The target is an OB-fold nucleic acid binding domain-containing protein from Paracoccus.

Target sequence: MLYCPLPGRRRHPLHAPADTGAGDWSGFEDELTSLDATITDLALSGRNPSLQVRARDGLNWTIELVSRDRMLSAGLTERLAAPGDAVSVTGRLSRNTSDTHIKALRLTIAGRAFELFPEELAEG

Starting nanobody, numbered sequentially rather than by an antibody scheme: QVQLQESGGGLEQPGGSLRLSCATSGVDLRIRFMGWYRQAPGKQRELVATFIGEGNIYYADFVEGRFTISRDNAKNTVYLQMNGLRPEDTAVYYCHALAVDSPRKENLHYWGQGTQVTVSS

Predicted structure:
């Protein structure tokens, strides 16, 4: 048994590290959605890179990004983004509709485009 | 395709009331957002109120409890009840939906033509 939880008998941490896989699309819709926004806060370092943005329509969104390694491969660095920058994102919405949360496939910051998951935009 | 048609705008006195209606057609798919925006002359369009998914509702801070969004799914109609109207509420009010476009497999933004609300003293 890989993990067979027995009530009251576990001897290991109940949580895993907060590091999430960049390609985990479970919990996200299959459909693509695009929105335009302005950056209000950034969390680009650490385990769960994200942007907080205010969409031009007034709603606040969390844009989930990718691992630091994938961000660097796409050319997205901390120096290319700041609060007040315009951002456009194409991604998949969280299936939890009370959660204004989009996982980015592609984004444009201050006119510069970043392809975070070019493989996911291919159509067969 | 989604088609949106607003009605119910008009001229009112401060403190008055209006009820806006938005009839939807061609929408039998997943609607993620459905609600109301407004645009005053010389200003950017701003969100007033919207349904988010099945039951969550967002109101902009400037609404201050004066407006109520509701819907009648049998009539495919969404409403904005506007009470306590003020001159600064003067704007074109637009119905909006974020809904699946099945041919593109995308959520797209859909807009009505707008209905004018004018509040004067």
């Amino acid at each position: 048994m890989l993990y067979c939880p027995l009530p009251g008998r576990r001897r290991h941490p109940l949580h895993a590290p907060a590091d999430t896989g960049a390609g985990d699309w479970s919990g996200f819709e299959d459909e693509l959605t695009s929105l335009d926004a302005t950056i209000t806060d950034l969390a680009l370092s650490g385990r769960n890179p994200s942007l907080q943005v205010r969409a031009r329509d007034g709603l606040n969104w969390t844009i989930e990004l990718v691992s630091r390694d994938r961000m660097l491969s796409a050319g997205l660095t901390e120096r290319l983004a700041a609060p007040g920058d315009a951002v456009s994102v194409t991604g998949r919405l969280s299936r939890n509709t009370s959660d204004t949360h989009i996982k980015a496939l592609r984004l444009t910051i201050a006119g510069r485009a970043f392809e975070l998951f070019p493989e996911e935009l291919a159509e067969g | 395709q989604v088609q949106l048609q607003e009605s119910g705008g008009g001229l009112e006195q401060p403190g008055g009331s209006l009820r806006l209606s938005c009839a939807t057609s061609g929408v039998d798919l997943r609607i993620r957002f459905m609600g109301w925006y407004r645009q005053a002359p010389g200003k950017q369009r701003e969100l007033v109120a919207t349904f988010i998914g099945e039951g969550n509702i967002y109101y902009a801070d400037f609404v201050e409890g004066r407006f109520t969004i509701s819907r009648d799914n049998a009539k495919n109609t969404v409403y904005l009840q506007m009470n306590g109207l003020r001159p600064e509420d003067t704007a074109v009010y637009y119905c909006h939906a974020l809904a699946v476009d099945s041919p593109r497999k995308e959520n797209l933004h859909y807009w009505g033509q707008g209905t004018q609300v004018t509040v004067s003293s």

All structures here are computed, so every effect on binding is a prediction, not a measurement.

## Position 54

What does E54->D, which shortens an acidic side chain in CDR2, do to the starting design? The modelled interface improves. The start has no reliable placement on the target, whereas this design does. D54 only grazes target T97, too little to explain the gain. This design becomes the parent.

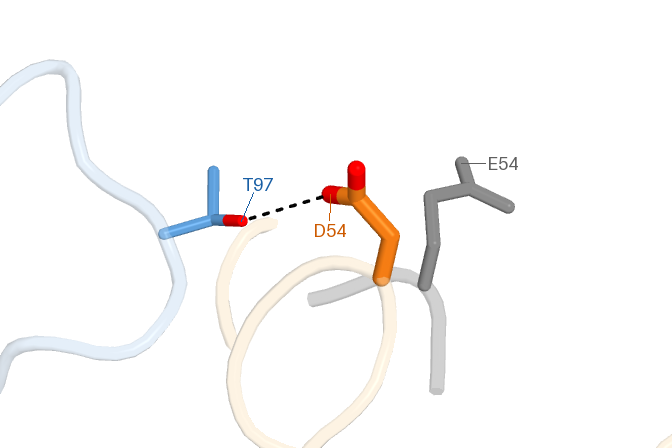
E54->D near target T97, with the old side chain gray, the new one orange and target residues blue. Each close-up shows one of several predicted models, with close polar atoms joined by dashes; the discussion ignores those that don't recur across predictions.

## Position 105

How does K105->Y in CDR3 fare? It comes out far behind in the prediction. The parent's K105 makes a backbone-to-backbone hydrogen bond with target L32, and the variant cannot be placed with confidence. Tyrosine has the same backbone groups, so that bond alone does not explain the loss.

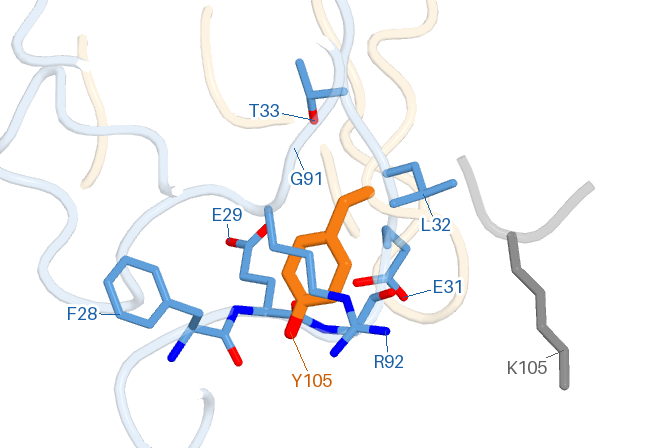
K105->Y overlaid on the parent's pose, near target E29, E31, L32 and T33.

## Position 30

What happens when R30->Y trades a charge for a ring in CDR1? The modelled interface deteriorates sharply. Binder R30 forms a salt bridge with target E31, and with tyrosine no dependable pose emerges. This acidic target loop probably needs a positive partner.

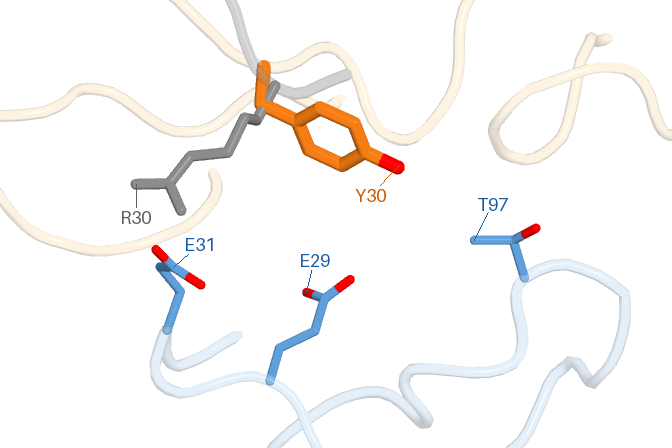
R30->Y with target E29, E31 and T97.

## Position 52

What is the effect of I52->R in CDR2? The design falls behind the parent in the prediction. Binder I52 rests against target T100, while the arginine variant finds no settled position. A long, charged side chain may be a poor substitute for compact nonpolar packing.

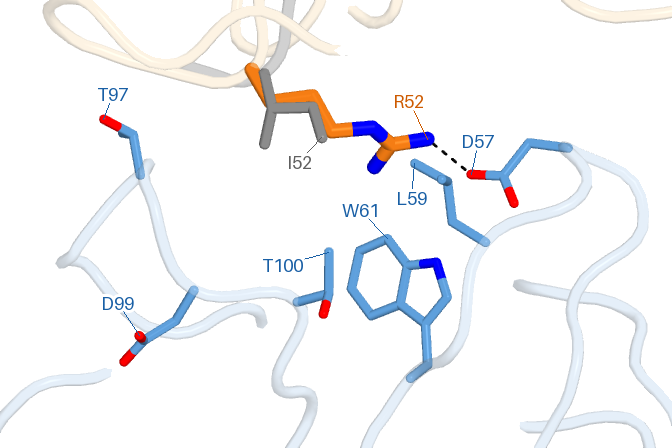
I52->R with target D57, L59, W61 and T100.

## Positions 33 and 107

How do F33->M in CDR1 and N107->G in CDR3 do together? The modelled interface deteriorates. In the parent, F33 packs against target L59 and W61. Binder N107 hydrogen-bonds to target E29 and T33, packs against T33 and pairs backbones with L32. The variant's pose is uncertain, and although glycine removes a well-connected side chain, either edit could be responsible.

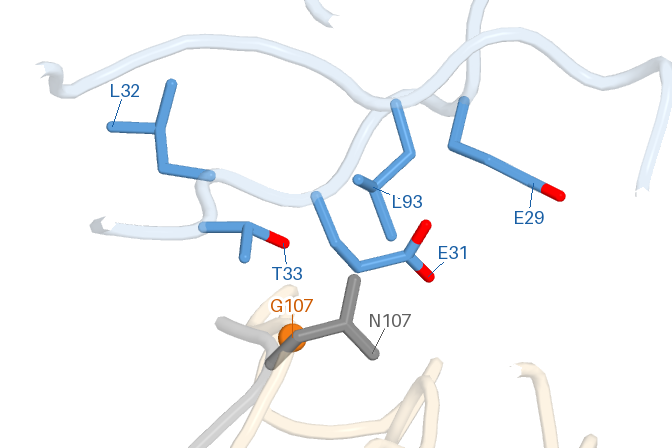
N107->G with target E29, L32 and T33.

## Position 100

What does trimming CDR3 with V100->A do? The prediction stays about level. The binder's alanine packs against target E31 just as valine does, so the extra methyl groups seem to add little. The edit is not kept.

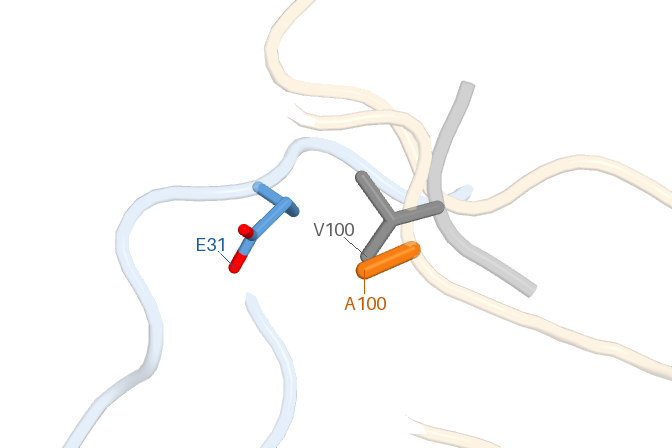
V100->A with target E31.

## Positions 32 and 98

What follows from R32->E in CDR1 combined with L98->V in CDR3? The pair comes out far behind in the prediction. The parent's R32 forms a salt bridge with target E29, packs against L93 and T97, and hydrogen-bonds to the backbone of S94. Binder L98 only brushes target T33 and L93. No credible pose remains. Repulsion between the new glutamate and target E29 is a plausible cause, though the edits are not separated.

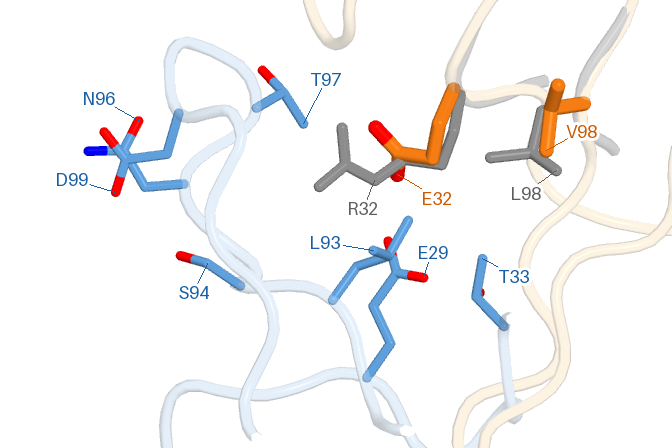
R32->E and L98->V overlaid on the parent's pose, near target E29, T33, L93, S94 and T97.

## Position 33

How much does the hydroxyl added by F33->Y matter? The modelled interface deteriorates badly. Binder F33 lies against target L59 and W61, and the tyrosine design has no trustworthy placement. This nonpolar patch may offer the hydroxyl neither room nor a hydrogen-bonding partner.

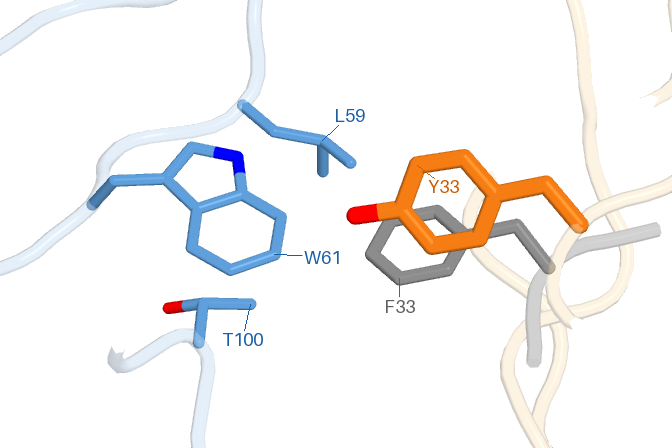
F33->Y with target L59, W61 and T100.

## Position 105 again

What if K105->G removes this CDR3 side chain altogether? In the prediction it trails the parent by a wide margin. The pose, with its backbone bond from binder K105 to target L32, is no longer reliable. Since tyrosine also does poorly, lysine may contribute through loop shape or through its charge near an acidic stretch of the target.

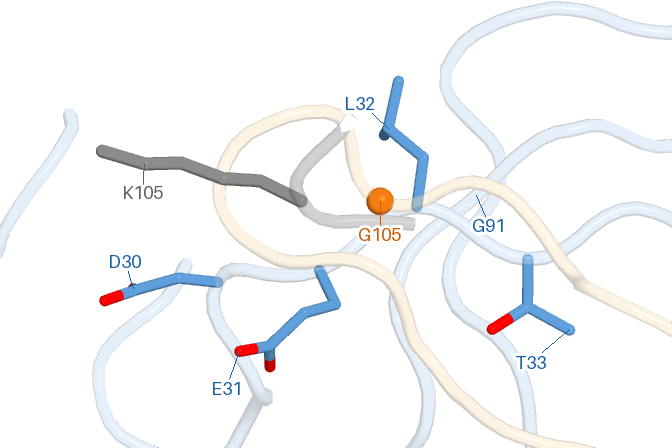
K105->G overlaid on the parent's pose, near target D30, E31, L32 and T33.

## Position 33 again

Where does F33->I, a branched aliphatic chain in place of the ring, leave the design? It comes out far ahead in the prediction. Binder F33 touches target L59 and W61, while I33 keeps W61 and binder I52 now reaches L59. The hydrogen bond from framework Y37 shifts to the backbone of target D57, and framework L47 loses its packing against D57. The smaller side chain may let this face of the nanobody seat better. This design is the new parent.

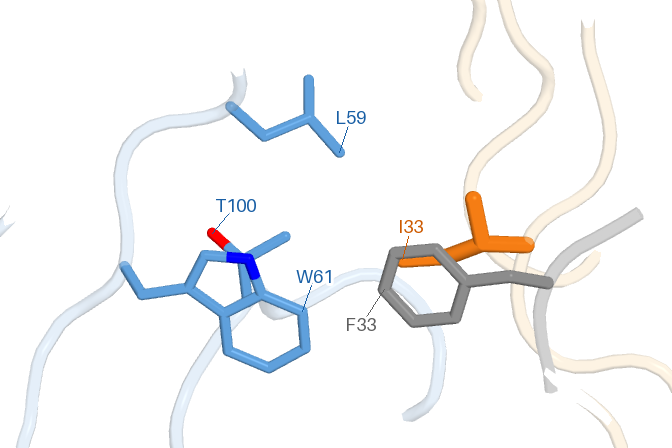
F33->I with target L59, W61 and T100.

## Position 106

What does E106->M in CDR3 change? Predicted binding is essentially unchanged. Both side chains merely skim target E31 and L32. Binder G53 gains a backbone bond with target T97, while binder L98 loses target T33 and binder H109 loses its bond to the backbone of target S34. These shifts may cancel, and the parent stays.

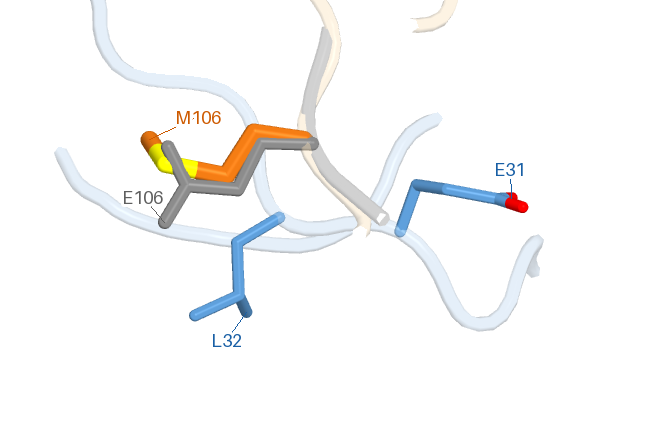
E106->M with target E31 and L32.

## Positions 52 and 98

What comes of shrinking both CDR2 and CDR3 side chains with I52->V and L98->S? The modelled interface deteriorates greatly. In the parent, I52 packs against target L59, S98 and T100, and binder L98 against target T33 and W61. The variant cannot be reliably placed. Both edits remove nonpolar surface, which may leave gaps, but their shares of the loss are unknown.

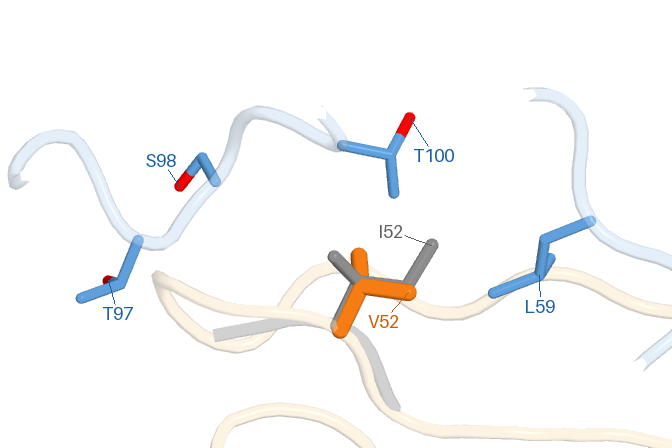
I52->V overlaid on the parent's pose, near target L59, S98 and T100.

## Positions 30 and 50

How does the design respond to R30->I in CDR1 with T50->S in CDR2? It lands far behind in the prediction. The parent's R30 now forms salt bridges with target E29 and E31, and its T50 packs against target L59. The variant's pose is unresolved. Losing the charge would fit the R30->Y result, but losing threonine's methyl group may also count.

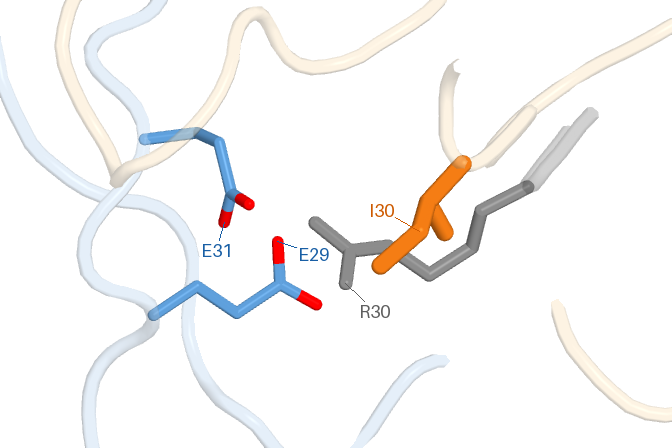
R30->I overlaid on the parent's pose, near target E29 and E31.

## Position 53

What happens when G53->K adds a side chain to CDR2? The modelled interface suffers a large deterioration. Binder G53 lightly touches target T97, and lysine leaves no convincing pose. The turn may need glycine's flexibility or lack space for a side chain, but such faint contact cannot settle why.

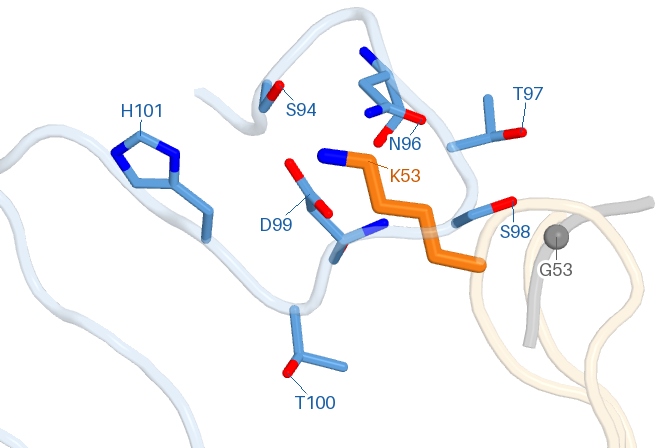
G53->K overlaid on the parent's pose, near target N96, T97, S98 and D99.

## Position 52 again

What does swapping isomers with I52->L do? The prediction puts it far behind the parent. Binder I52 fits against target L59, S98 and T100, whereas the leucine design has no secure pose. Size and hydrophobicity hardly change, so isoleucine's shape, branching next to the backbone, is probably what matters.

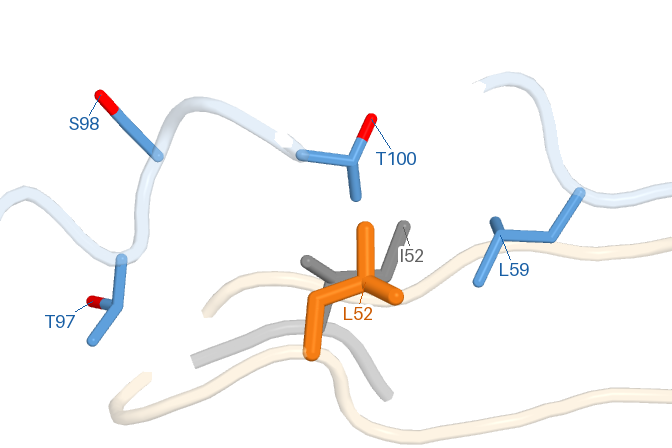
I52->L with target L59, S98 and T100.

## Position 54 again

How does D54->N, from acid to amide, turn out? The modelled interface deteriorates. Both residues only graze target T97, but binder Y37 loses its hydrogen bond to the backbone of target D57. Aspartate outdoes both glutamate and asparagine, so short length and charge may matter together, perhaps by shaping CDR2.

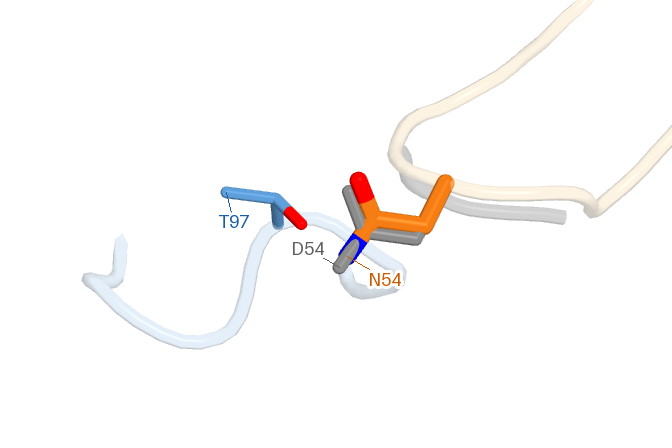
D54->N with target T97.

## Positions 56 and 109

What do N56->R in CDR2 and H109->Y in CDR3 do as a pair? They come out ahead in the prediction. Binder R56 keeps asparagine's hydrogen bond to the backbone of target S98. Where H109 bonds to the backbone of target S34, Y109 packs against target L35 and D57 and hydrogen-bonds to D57. Meanwhile, binder R32 loses a bond to the backbone of target D99, and binder L98 loses target T33. Tyrosine's ring and hydroxyl suit a mixed nonpolar and acidic spot, but neither edit is tested alone. Both pass into the new parent.

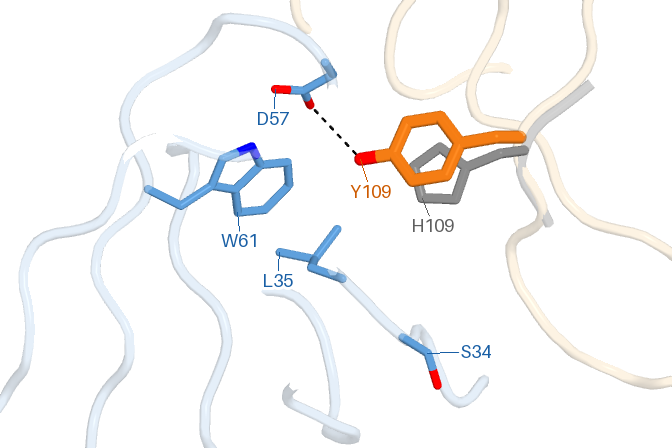
H109->Y with target S34, L35, D57 and W61.

## Position 98

What is the result of enlarging this CDR3 side chain with L98->F? The design comes out behind in the prediction. Binder L98 packs against target W61, and F98 adds target L35 and L93. However, binder I33 loses target W61, binder L47 loses target G58, and binder N107 loses its backbone bond with target L32. The ring may wedge the surfaces apart, costing more than it gains, so leucine stays.

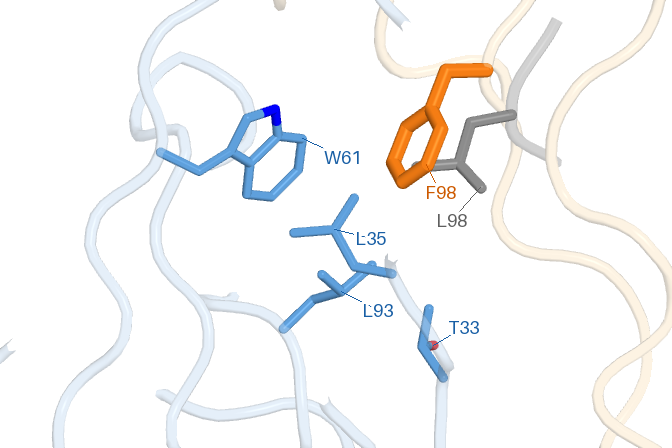
L98->F with target T33, L35, W61 and L93.

## What the target asks of a binder

The best design carries E54->D, F33->I, N56->R and H109->Y. It is far ahead of the start in the prediction, and its interface is modelled with moderate confidence.

Final sequence: QVQLQESGGGLEQPGGSLRLSCATSGVDLRIRIMGWYRQAPGKQRELVATFIGDGRIYYADFVEGRFTISRDNAKNTVYLQMNGLRPEDTAVYYCHALAVDSPRKENLYYWGQGTQVTVSS

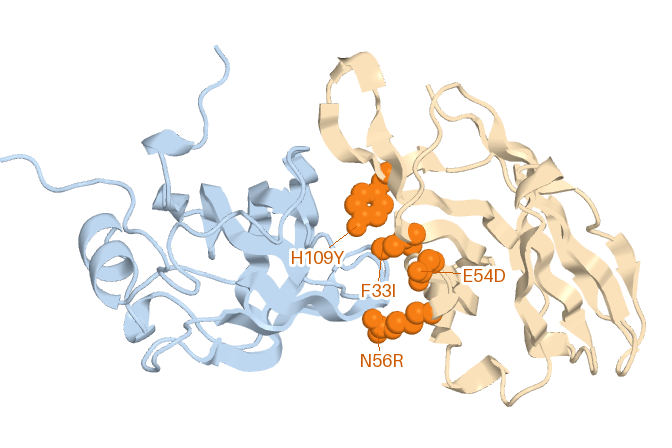
The final complex, with the target pale blue, the binder pale orange and side chains that differ from the start as orange spheres.

The predictions favor closely fitted nonpolar side chains over target L59 and W61. Binder I33, I52 and L98 fill this role, supported by L47, T50 and Y58. Shape appears decisive: isoleucine is preferred to the aromatic rings tried at binder position 33 and to leucine at 52, and leucine to phenylalanine at 98.

Opposite target E29 and E31, the predictions favor arginines at binder positions 30 and 32, although only 30 is tested alone. Nearby, binder K105 and N107 bond to the backbone of target L32, and lysine is preferred at 105 even though the contact uses its main chain. Binder Y37 and Y109 hydrogen-bond to target D57, and binder R56 to the backbone of target S98. Binder G53 and D54 are worth keeping despite their slight contact, while positions 100 and 106 tolerate the substitutions tried.

The changes to avoid, by these predictions, are removing positive charge near the acidic loop and putting bulky or polar groups into the nonpolar patch. A residue that gains contacts of its own can still leave the modelled interface worse if others lose theirs.